# A nanobody against high-potential iron-sulfur protein

The target is the high-potential iron-sulfur protein of Chromatiaceae: VPANAVTESDPAAVALKYHRDAASSERVAAARPGLPPEEQHCENCQFMNPDSAAADWKGCQLFPGKLINLSGWCASWTLRAG

The starting nanobody, numbered sequentially rather than by an antibody scheme: QVQLVETGGGLVQPGGSLKLSCAASGSISSFFYMGWYRQAPGKQRELVATMYDDGTINSEDSVKGRFTISRDNAKNTVYLQMNSLKPEDTAVYYCNALDLEGLPKMYWGQGTQVTVSS

A model of the two together, with the target as the first chain:
């Protein structure tokens, strides 16, 4: 786990209901549009930035200067255009 | 729509101080966070500091103790107090803000030049 990974107890992570493992998240109840909840991950989120050399840990516009896990999810998940 | 306007940049000698301001205009209720990035010539844009609406701050280690971020939520304005400036702080400084109301939207300012030179 990178030293600058988002911690699930960080106030911003709590506010966004971020979990490193999307299976532990509230994505089913949230029912965000664009994909079935079980397919929603940071990897296919509009806010994910592939700006890190780590394979599973990438940047996120919602957590500046920190990394999220590509298998994660948060309440602002938005299907990546394209 | 929403516009972010940075002010306060300029030329200053090493060891000097500057205070940057970034005011948001347009129809907006509040921002989840506001922050500052910088981009030096030939380098990628990098985070300087971010302040969330609950007051939580995240800043780069290289500026800790020298730069202080603050917000005036009534004015939708974020500030960056820069002390003990060094030549390596020379960059264009960009304000940004994230609005999470409705569809999330990220806003960027046009940037303000900070030059630290003897």
């Amino acid at each position: 786990v990178p030293a600058n990974a988002v911690t699930e107890s960080d106030p911003a992570a709590v506010a966004l209901k971020y979990h490193r493992d999307a299976a532990s998240s509230e994505r089913v109840a949230a029912a965000r549009p664009g994909l079935p909840p079980e397919e929603q991950h940071c990897e296919n989120c509009q806010f994910m930035n592939p700006d890190s050399a780590a394979a599973d840990w990438k940047g996120c516009q919602l957590f500046p200067g920190k990394l999220i896990n590509l298998s994660g999810w948060c309440a602002s998940w938005t299907l990546r255009a394209g | 729509q929403v516009q972010l306007v940075e002010t306060g940049g300029g030329l200053v000698q090493p060891g000097g101080s500057l205070k940057l301001s970034c005011a948001a205009s347009g129809s907006i209720s509040s921002f989840f966070y506001m922050g500052w990035y910088r981009q030096a010539p030939g380098k990628q844009r990098e985070l300087v500091a971010t302040m969330y609406d609950d007051g939580t701050i995240n800043s780069e280690d290289s500026v800790k103790g020298r730069f202080t971020i603050s917000r005036d939520n009534a004015k939708n304005t974020v500030y960056l107090q820069m002390n003990s400036l060094k030549p390596e702080d020379t960059a264009v400084y960009y304000c940004n803000a994230l609005d999470l109301e409705g569809l999330p939207k990220m806003y960027w300012g046009q940037g303000t030049q900070v030059t630290v030179s003897s």

All structures and changes in binding described here are computed predictions, not laboratory measurements.

## CDR3 and the surface around target Leu62

The first mutant changes binder leucine 98, in the CDR3 loop, to phenylalanine. With this change in place, the target is predicted to be engaged better than by the starting nanobody. Leu98 rests against target Leu62, whereas Phe98 also reaches target Phe47, and binder Phe32 now meets Leu62 as well. The larger ring probably covers this hydrophobic patch more completely. The mutant becomes the working design, on which further changes are made.

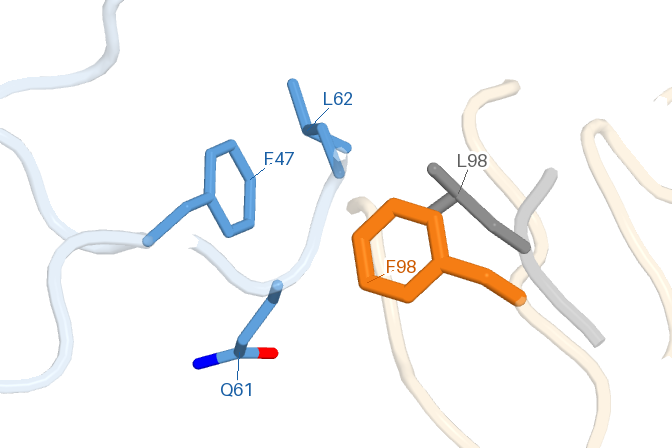
Leucine 98 (gray) to phenylalanine (orange), with target Phe47, Gln61 and Leu62 in blue. In every panel, a dashed line is a polar contact in that particular model; the discussion ignores those that don't recur across predictions.

With asparagine 58 to valine, phenylalanine 98 back to leucine and aspartate 99 to serine installed together, the nanobody is expected to be a far inferior binder, and it is set aside. In the working design, Asn58 of CDR2 hydrogen-bonds to the backbone of target Pro64, while Asp99 has no steady partner. The mutant cannot be placed reliably on the target. Losing the ring at 98 plausibly contributes, but the three effects cannot be separated.

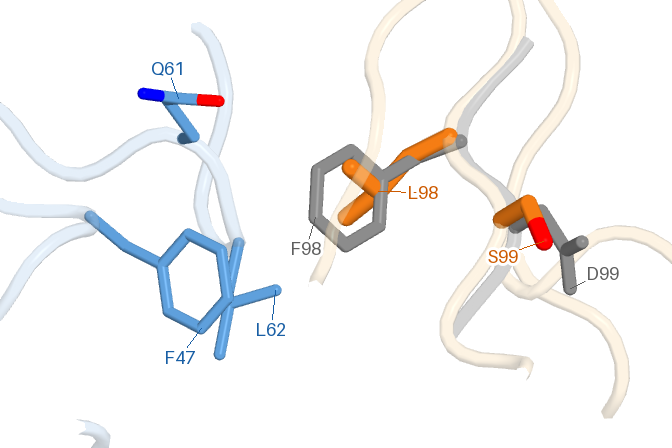
Phenylalanine 98 to leucine and aspartate 99 to serine, overlaid on the earlier pose beside target Phe47, Gln61 and Leu62.

The leucine 100 to phenylalanine mutant is one to drop, with far worse predicted binding. Leu100, in CDR3, only grazes target Leu16, Leu62 and Ser76. No dependable arrangement emerges for the mutant, so its contacts cannot explain the loss. The substitution that helps at position 98 does not transfer to a site just two residues away.

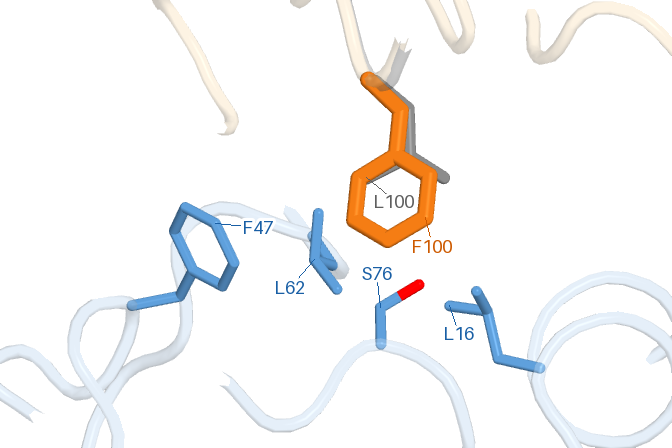
Leucine 100 to phenylalanine, overlaid on the earlier pose beside target Leu16, Phe47, Leu62 and Ser76.

## CDR1 and CDR2, from the target helix to Pro64

For phenylalanine 32 to tyrosine, in CDR1, the computed verdict is a severely impaired binder. Phe32 lies against target Leu16, in a helix, and Leu62, in a loop. The mutant's position on the target is uncertain, but a hydroxyl group may be costly beside two leucine side chains that cannot hydrogen-bond to it. Phe32 stays.

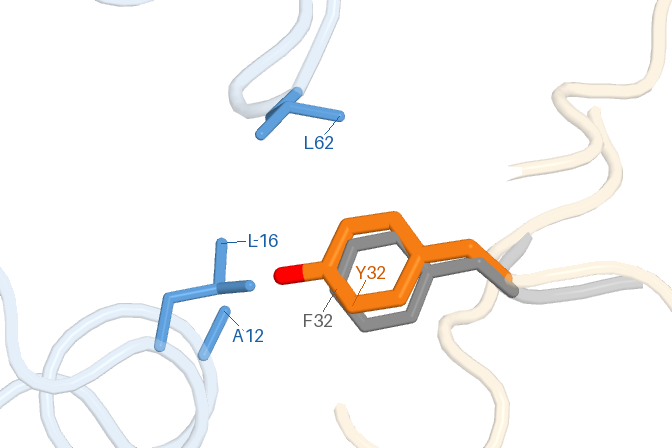
Phenylalanine 32 to tyrosine, overlaid on the earlier pose beside target Ala12, Leu16 and Leu62.

Another mutant combines tyrosine 33 to valine, tyrosine 52 to methionine and phenylalanine 98 to methionine. The predicted consequence for complex formation is a large loss, and none is kept. In the working design, Tyr33 touches target Leu62 and Pro64 and hydrogen-bonds to the Gln61 backbone, while Tyr52 touches target Ala12 and bonds to the Leu62 backbone. Removing an aromatic ring from every CDR at once leaves no credible complex, and no single change can be blamed.

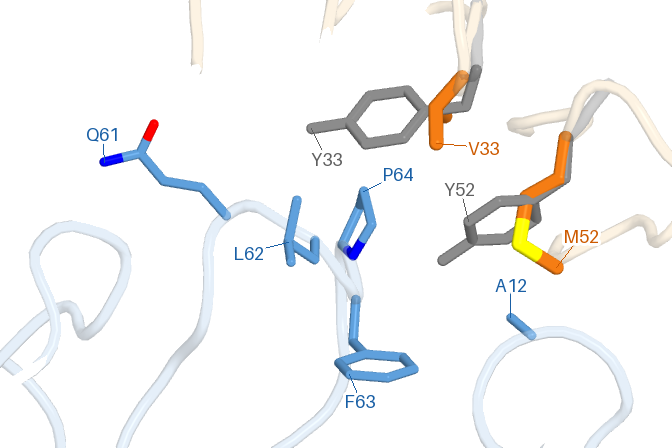
Tyrosine 52 to methionine and tyrosine 33 to valine, overlaid on the earlier pose beside target Ala12, Gln61, Leu62, Phe63 and Pro64.

With phenylalanine 32 changed to leucine, the target is predicted to be engaged less well than by the working design, which stands. The modelled complex is too uncertain to show whether Leu32 still reaches target Leu16 and Leu62. Taken with the tyrosine result, this suggests that the site prefers a side chain both broad and wholly nonpolar.

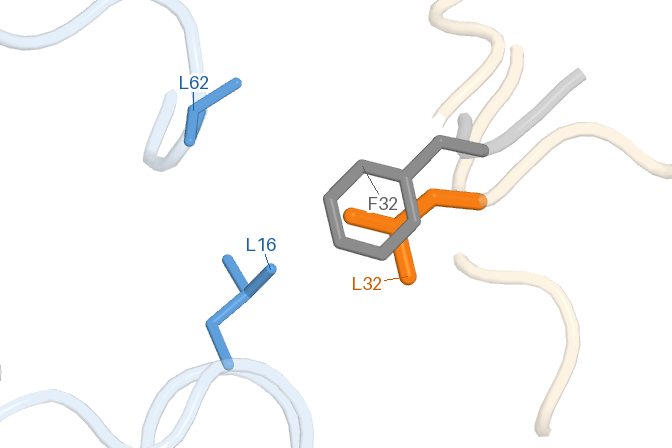
Phenylalanine 32 to leucine, with target Leu16 and Leu62.

Changing asparagine 58 to tyrosine is expected to produce a much inferior binder, so Asn58 is retained. A long aromatic side chain probably cannot reproduce the small amide's fit against the backbone of target Pro64, although there is no trustworthy pose to confirm this. The earlier mutant carrying Val58 is consistent with a preference for asparagine, but it has other changes too.

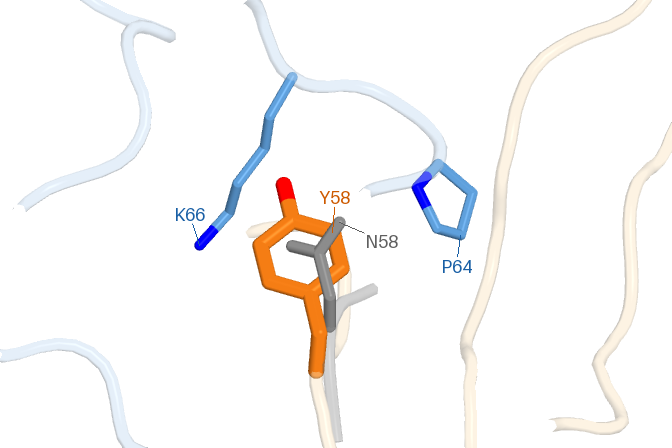
Asparagine 58 to tyrosine, with target Pro64 and Lys66.

## The target loops bearing Phe47, Leu62 and Pro64

The phenylalanine 98 to tyrosine mutant is dropped, as it is predicted to bind worse. Tyr98 preserves the packing against target Phe47 and Leu62 and adds a hydrogen bond to Ser76. Elsewhere, binder Phe32 trades target Leu62 for Ala12 and Ala15, binder Thr50 meets Pro64, and binder Thr56 leaves Pro11. The new bond may not repay the cost of stripping water from the hydroxyl and shifting the other contacts.

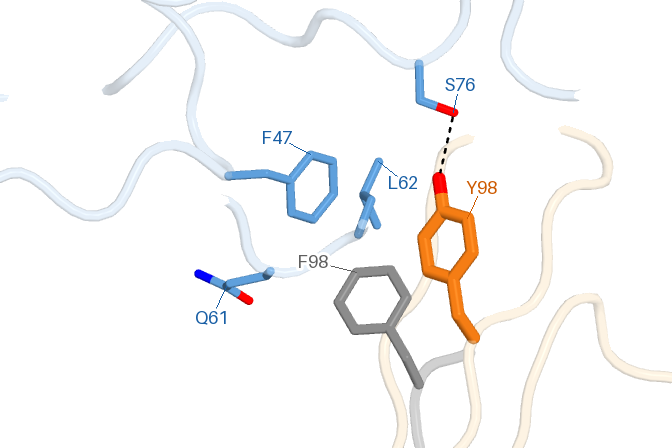
Phenylalanine 98 to tyrosine, with target Phe47, Gln61, Leu62 and Ser76.

For threonine 50 to valine, in CDR2, the predicted verdict is a roughly equivalent binder. Thr50 only brushes target Pro64. Valine, similar in shape but nonpolar, settles against it, and binder Leu47 in the framework picks up target Gly65. The extra contact brings no clear benefit, and the working design keeps Thr50.

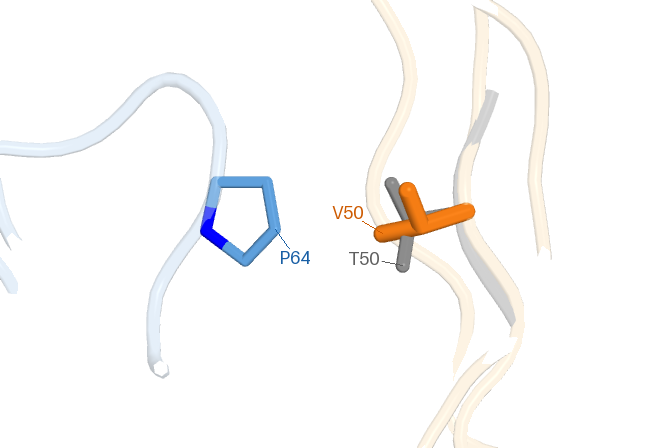
Threonine 50 to valine, with target Pro64.

Tyrosine 33 to phenylalanine, threonine 56 to glutamine and phenylalanine 98 to methionine together bring a computed loss in complex formation, and are not adopted. Phe33 still touches target Gln61, Leu62 and Pro64 but lacks the backbone hydrogen bond. Gln56 keeps the contact with target Pro11, and Met98 those with Phe47 and Leu62, while binder Phe32 loses Leu62. The missing bond is a tempting explanation, but this mutant does not isolate it.

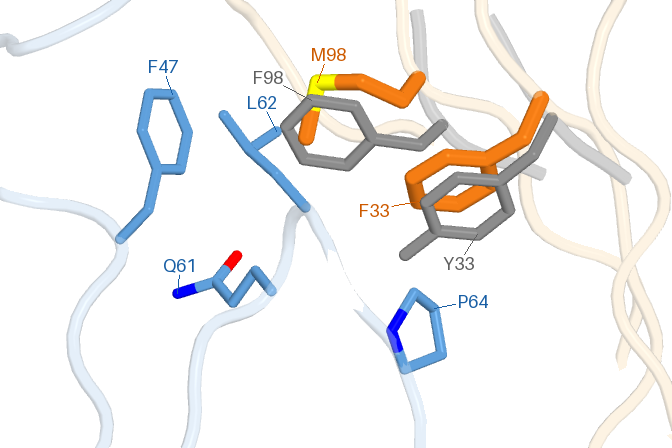
Tyrosine 33 to phenylalanine and phenylalanine 98 to methionine, with target Phe47, Gln61, Leu62 and Pro64.

With phenylalanine 32 to tyrosine, tyrosine 33 to lysine and tyrosine 52 to threonine in place, modelled engagement is far poorer than for the working design, which is unchanged. No convincing complex forms. Tyr32 is already very damaging alone, so it is unclear what further harm comes from a charge near target Leu62 and Pro64, or from a shorter side chain facing Ala12.

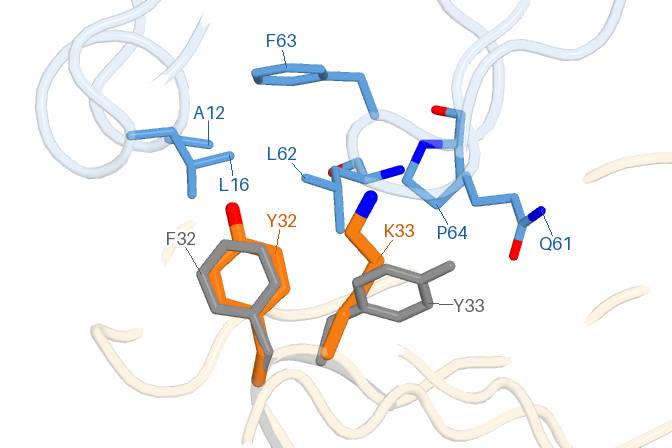
Tyrosine 33 to lysine and phenylalanine 32 to tyrosine, overlaid on the earlier pose beside target Ala12, Leu16, Gln61, Leu62, Phe63 and Pro64.

With tyrosine 33 changed to methionine, the nanobody is expected to be a superior binder, and it becomes the working design. Met33 gives up the hydrogen bond to target Gln61 but stays against Leu62 and Pro64. Binder Phe32 exchanges target Leu62 for Ala15, binder Thr50 gains Pro64, and binder Thr56 loses Pro11. The bond is evidently dispensable here, perhaps because a flexible nonpolar chain adapts to the loop better than a rigid ring.

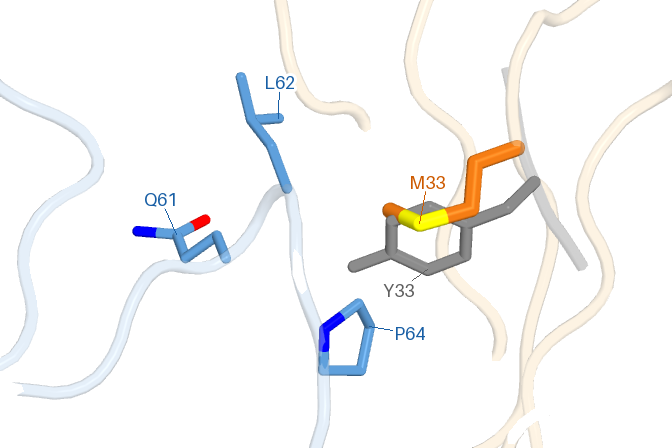
Tyrosine 33 to methionine, with target Gln61, Leu62 and Pro64.

## The target helix and the CDR3 face

The leucine 100 to arginine mutant is one to keep, with better predicted binding, and Arg100 enters the working design. Where Leu100 only skims target Leu16 and Ser76, arginine hydrogen-bonds to the backbone of Ala15. A long, flexible chain with a polar tip seems to suit this spot better than either leucine or phenylalanine.

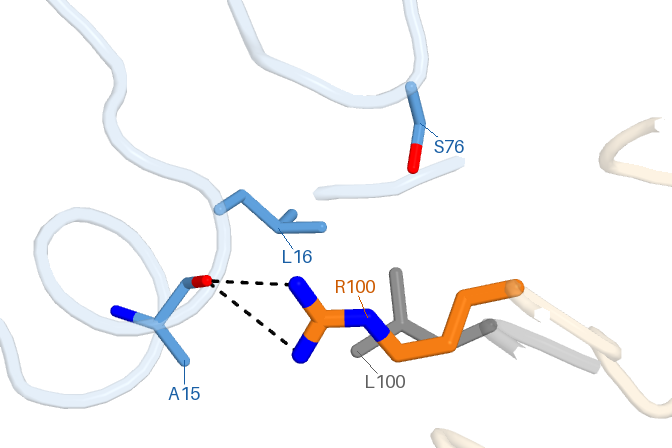
Leucine 100 to arginine, with target Ala15, Leu16 and Ser76.

The next mutant joins aspartate 54 to phenylalanine, in CDR2, with leucine 103 to valine and methionine 106 to tryptophan, in CDR3. The computed verdict is an improved binder, and all three are carried forward. Asp54 hardly reaches target Pro11, whereas Phe54 lies on Pro11 and Ala12. Met106 touches target Gln61, whereas Trp106 covers Phe47, Gln61 and Leu62 and hydrogen-bonds to Gln61. Val103 loses the leucine's faint contact with target Arg32 and Thr78, and packing on target Pro64 passes from binder Leu47 and Thr50 to Asn58. Either new ring could help by burying more surface, but the credit cannot be divided.

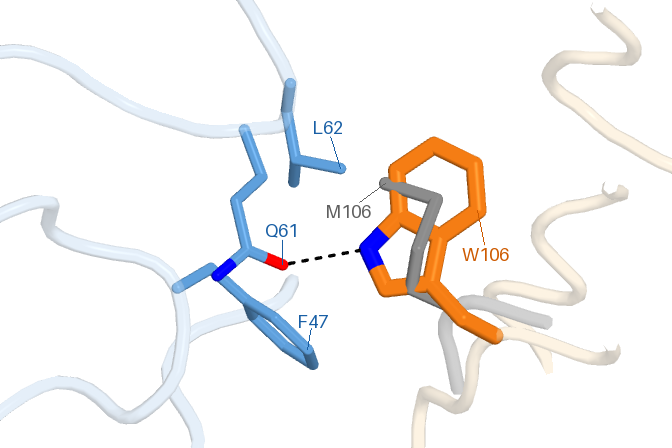
Methionine 106 to tryptophan, with target Phe47, Gln61 and Leu62.

Changing phenylalanine 98 to tryptophan brings a large predicted loss in complex formation, so Phe98 stays. By now Phe98 touches target Phe47, Leu62 and Ser76, and Trp98 loses Ser76. Binder Pro104 parts from target Arg32 and Ser76, and binder Asn58 no longer packs against Pro64, although binder Leu47 gains Pro64 and Phe54 gains Ala15. The bulkier indole probably overfills the site and displaces the nearby part of CDR3.

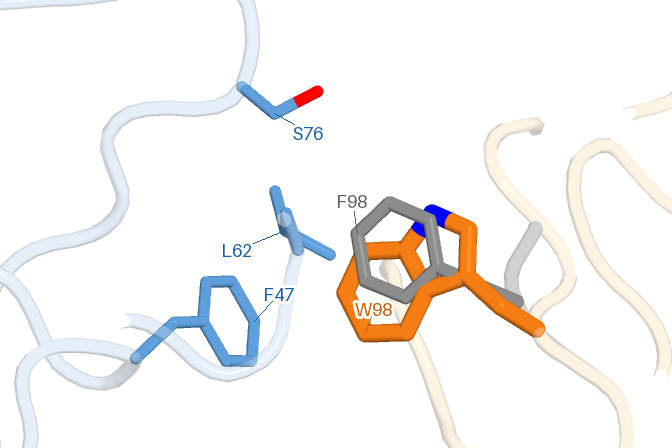
Phenylalanine 98 to tryptophan, with target Phe47, Leu62 and Ser76.

With arginine 100 changed to lysine, the target is predicted to be engaged about as well as by the working design, which keeps Arg100. Lys100 leans on target Leu16 instead of bonding to Ala15, and binder Phe32 gains target Ala12. This suggests that the length, flexibility or positive charge shared by the two residues matters more than that particular hydrogen bond.

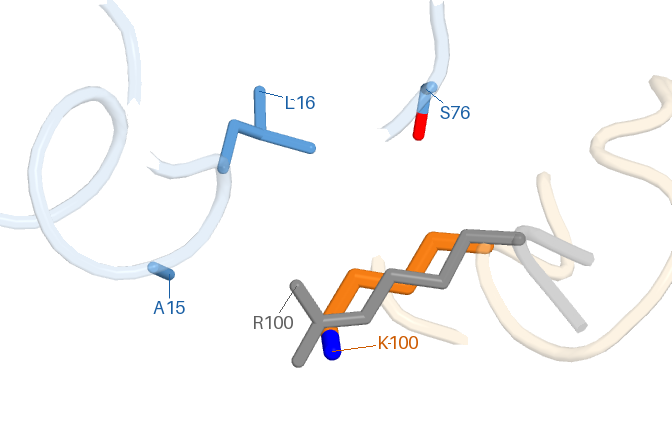
Arginine 100 to lysine, with target Ala15, Leu16 and Ser76.

## The interface as a whole

The best design overall carries Met33, Phe54, Phe98, Arg100, Val103 and Trp106. Its interface is modelled with confidence, and it is predicted to bind far better than the starting nanobody.

Its sequence is: QVQLVETGGGLVQPGGSLKLSCAASGSISSFFMMGWYRQAPGKQRELVATMYDFGTINSEDSVKGRFTISRDNAKNTVYLQMNSLKPEDTAVYYCNAFDREGVPKWYWGQGTQVTVSS

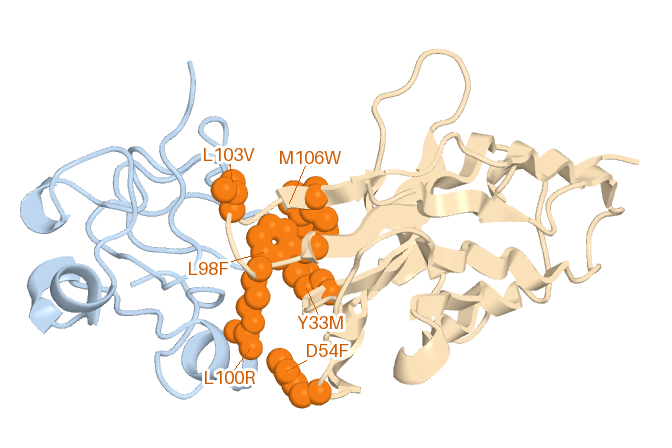
The whole final complex, with the target pale blue, the binder pale orange and the side chains that differ from the start as orange spheres.

The predictions favor a binder that covers the target's Phe47, Leu62 and Pro64 with closely fitted, largely nonpolar side chains: phenylalanine at 98 and methionine at 33, supported by Pro104. Along the target helix they favor phenylalanine at 32 and a long, positively charged residue at 100. Phe54 and Trp106 extend the covered surface, though their benefit is seen only jointly, together with Val103. Tyr52, which spans target Ala12 and the Leu62 backbone but is never changed alone, is worth preserving, as is the compact Asn58 beside Pro64.

The predictions disfavor an added hydroxyl or a smaller leucine at 32 or 98, tryptophan at 98, tyrosine at 58 and phenylalanine at 100. On this surface, the size and shape of a side chain appear to be a better guide than the gain or loss of a hydrogen bond.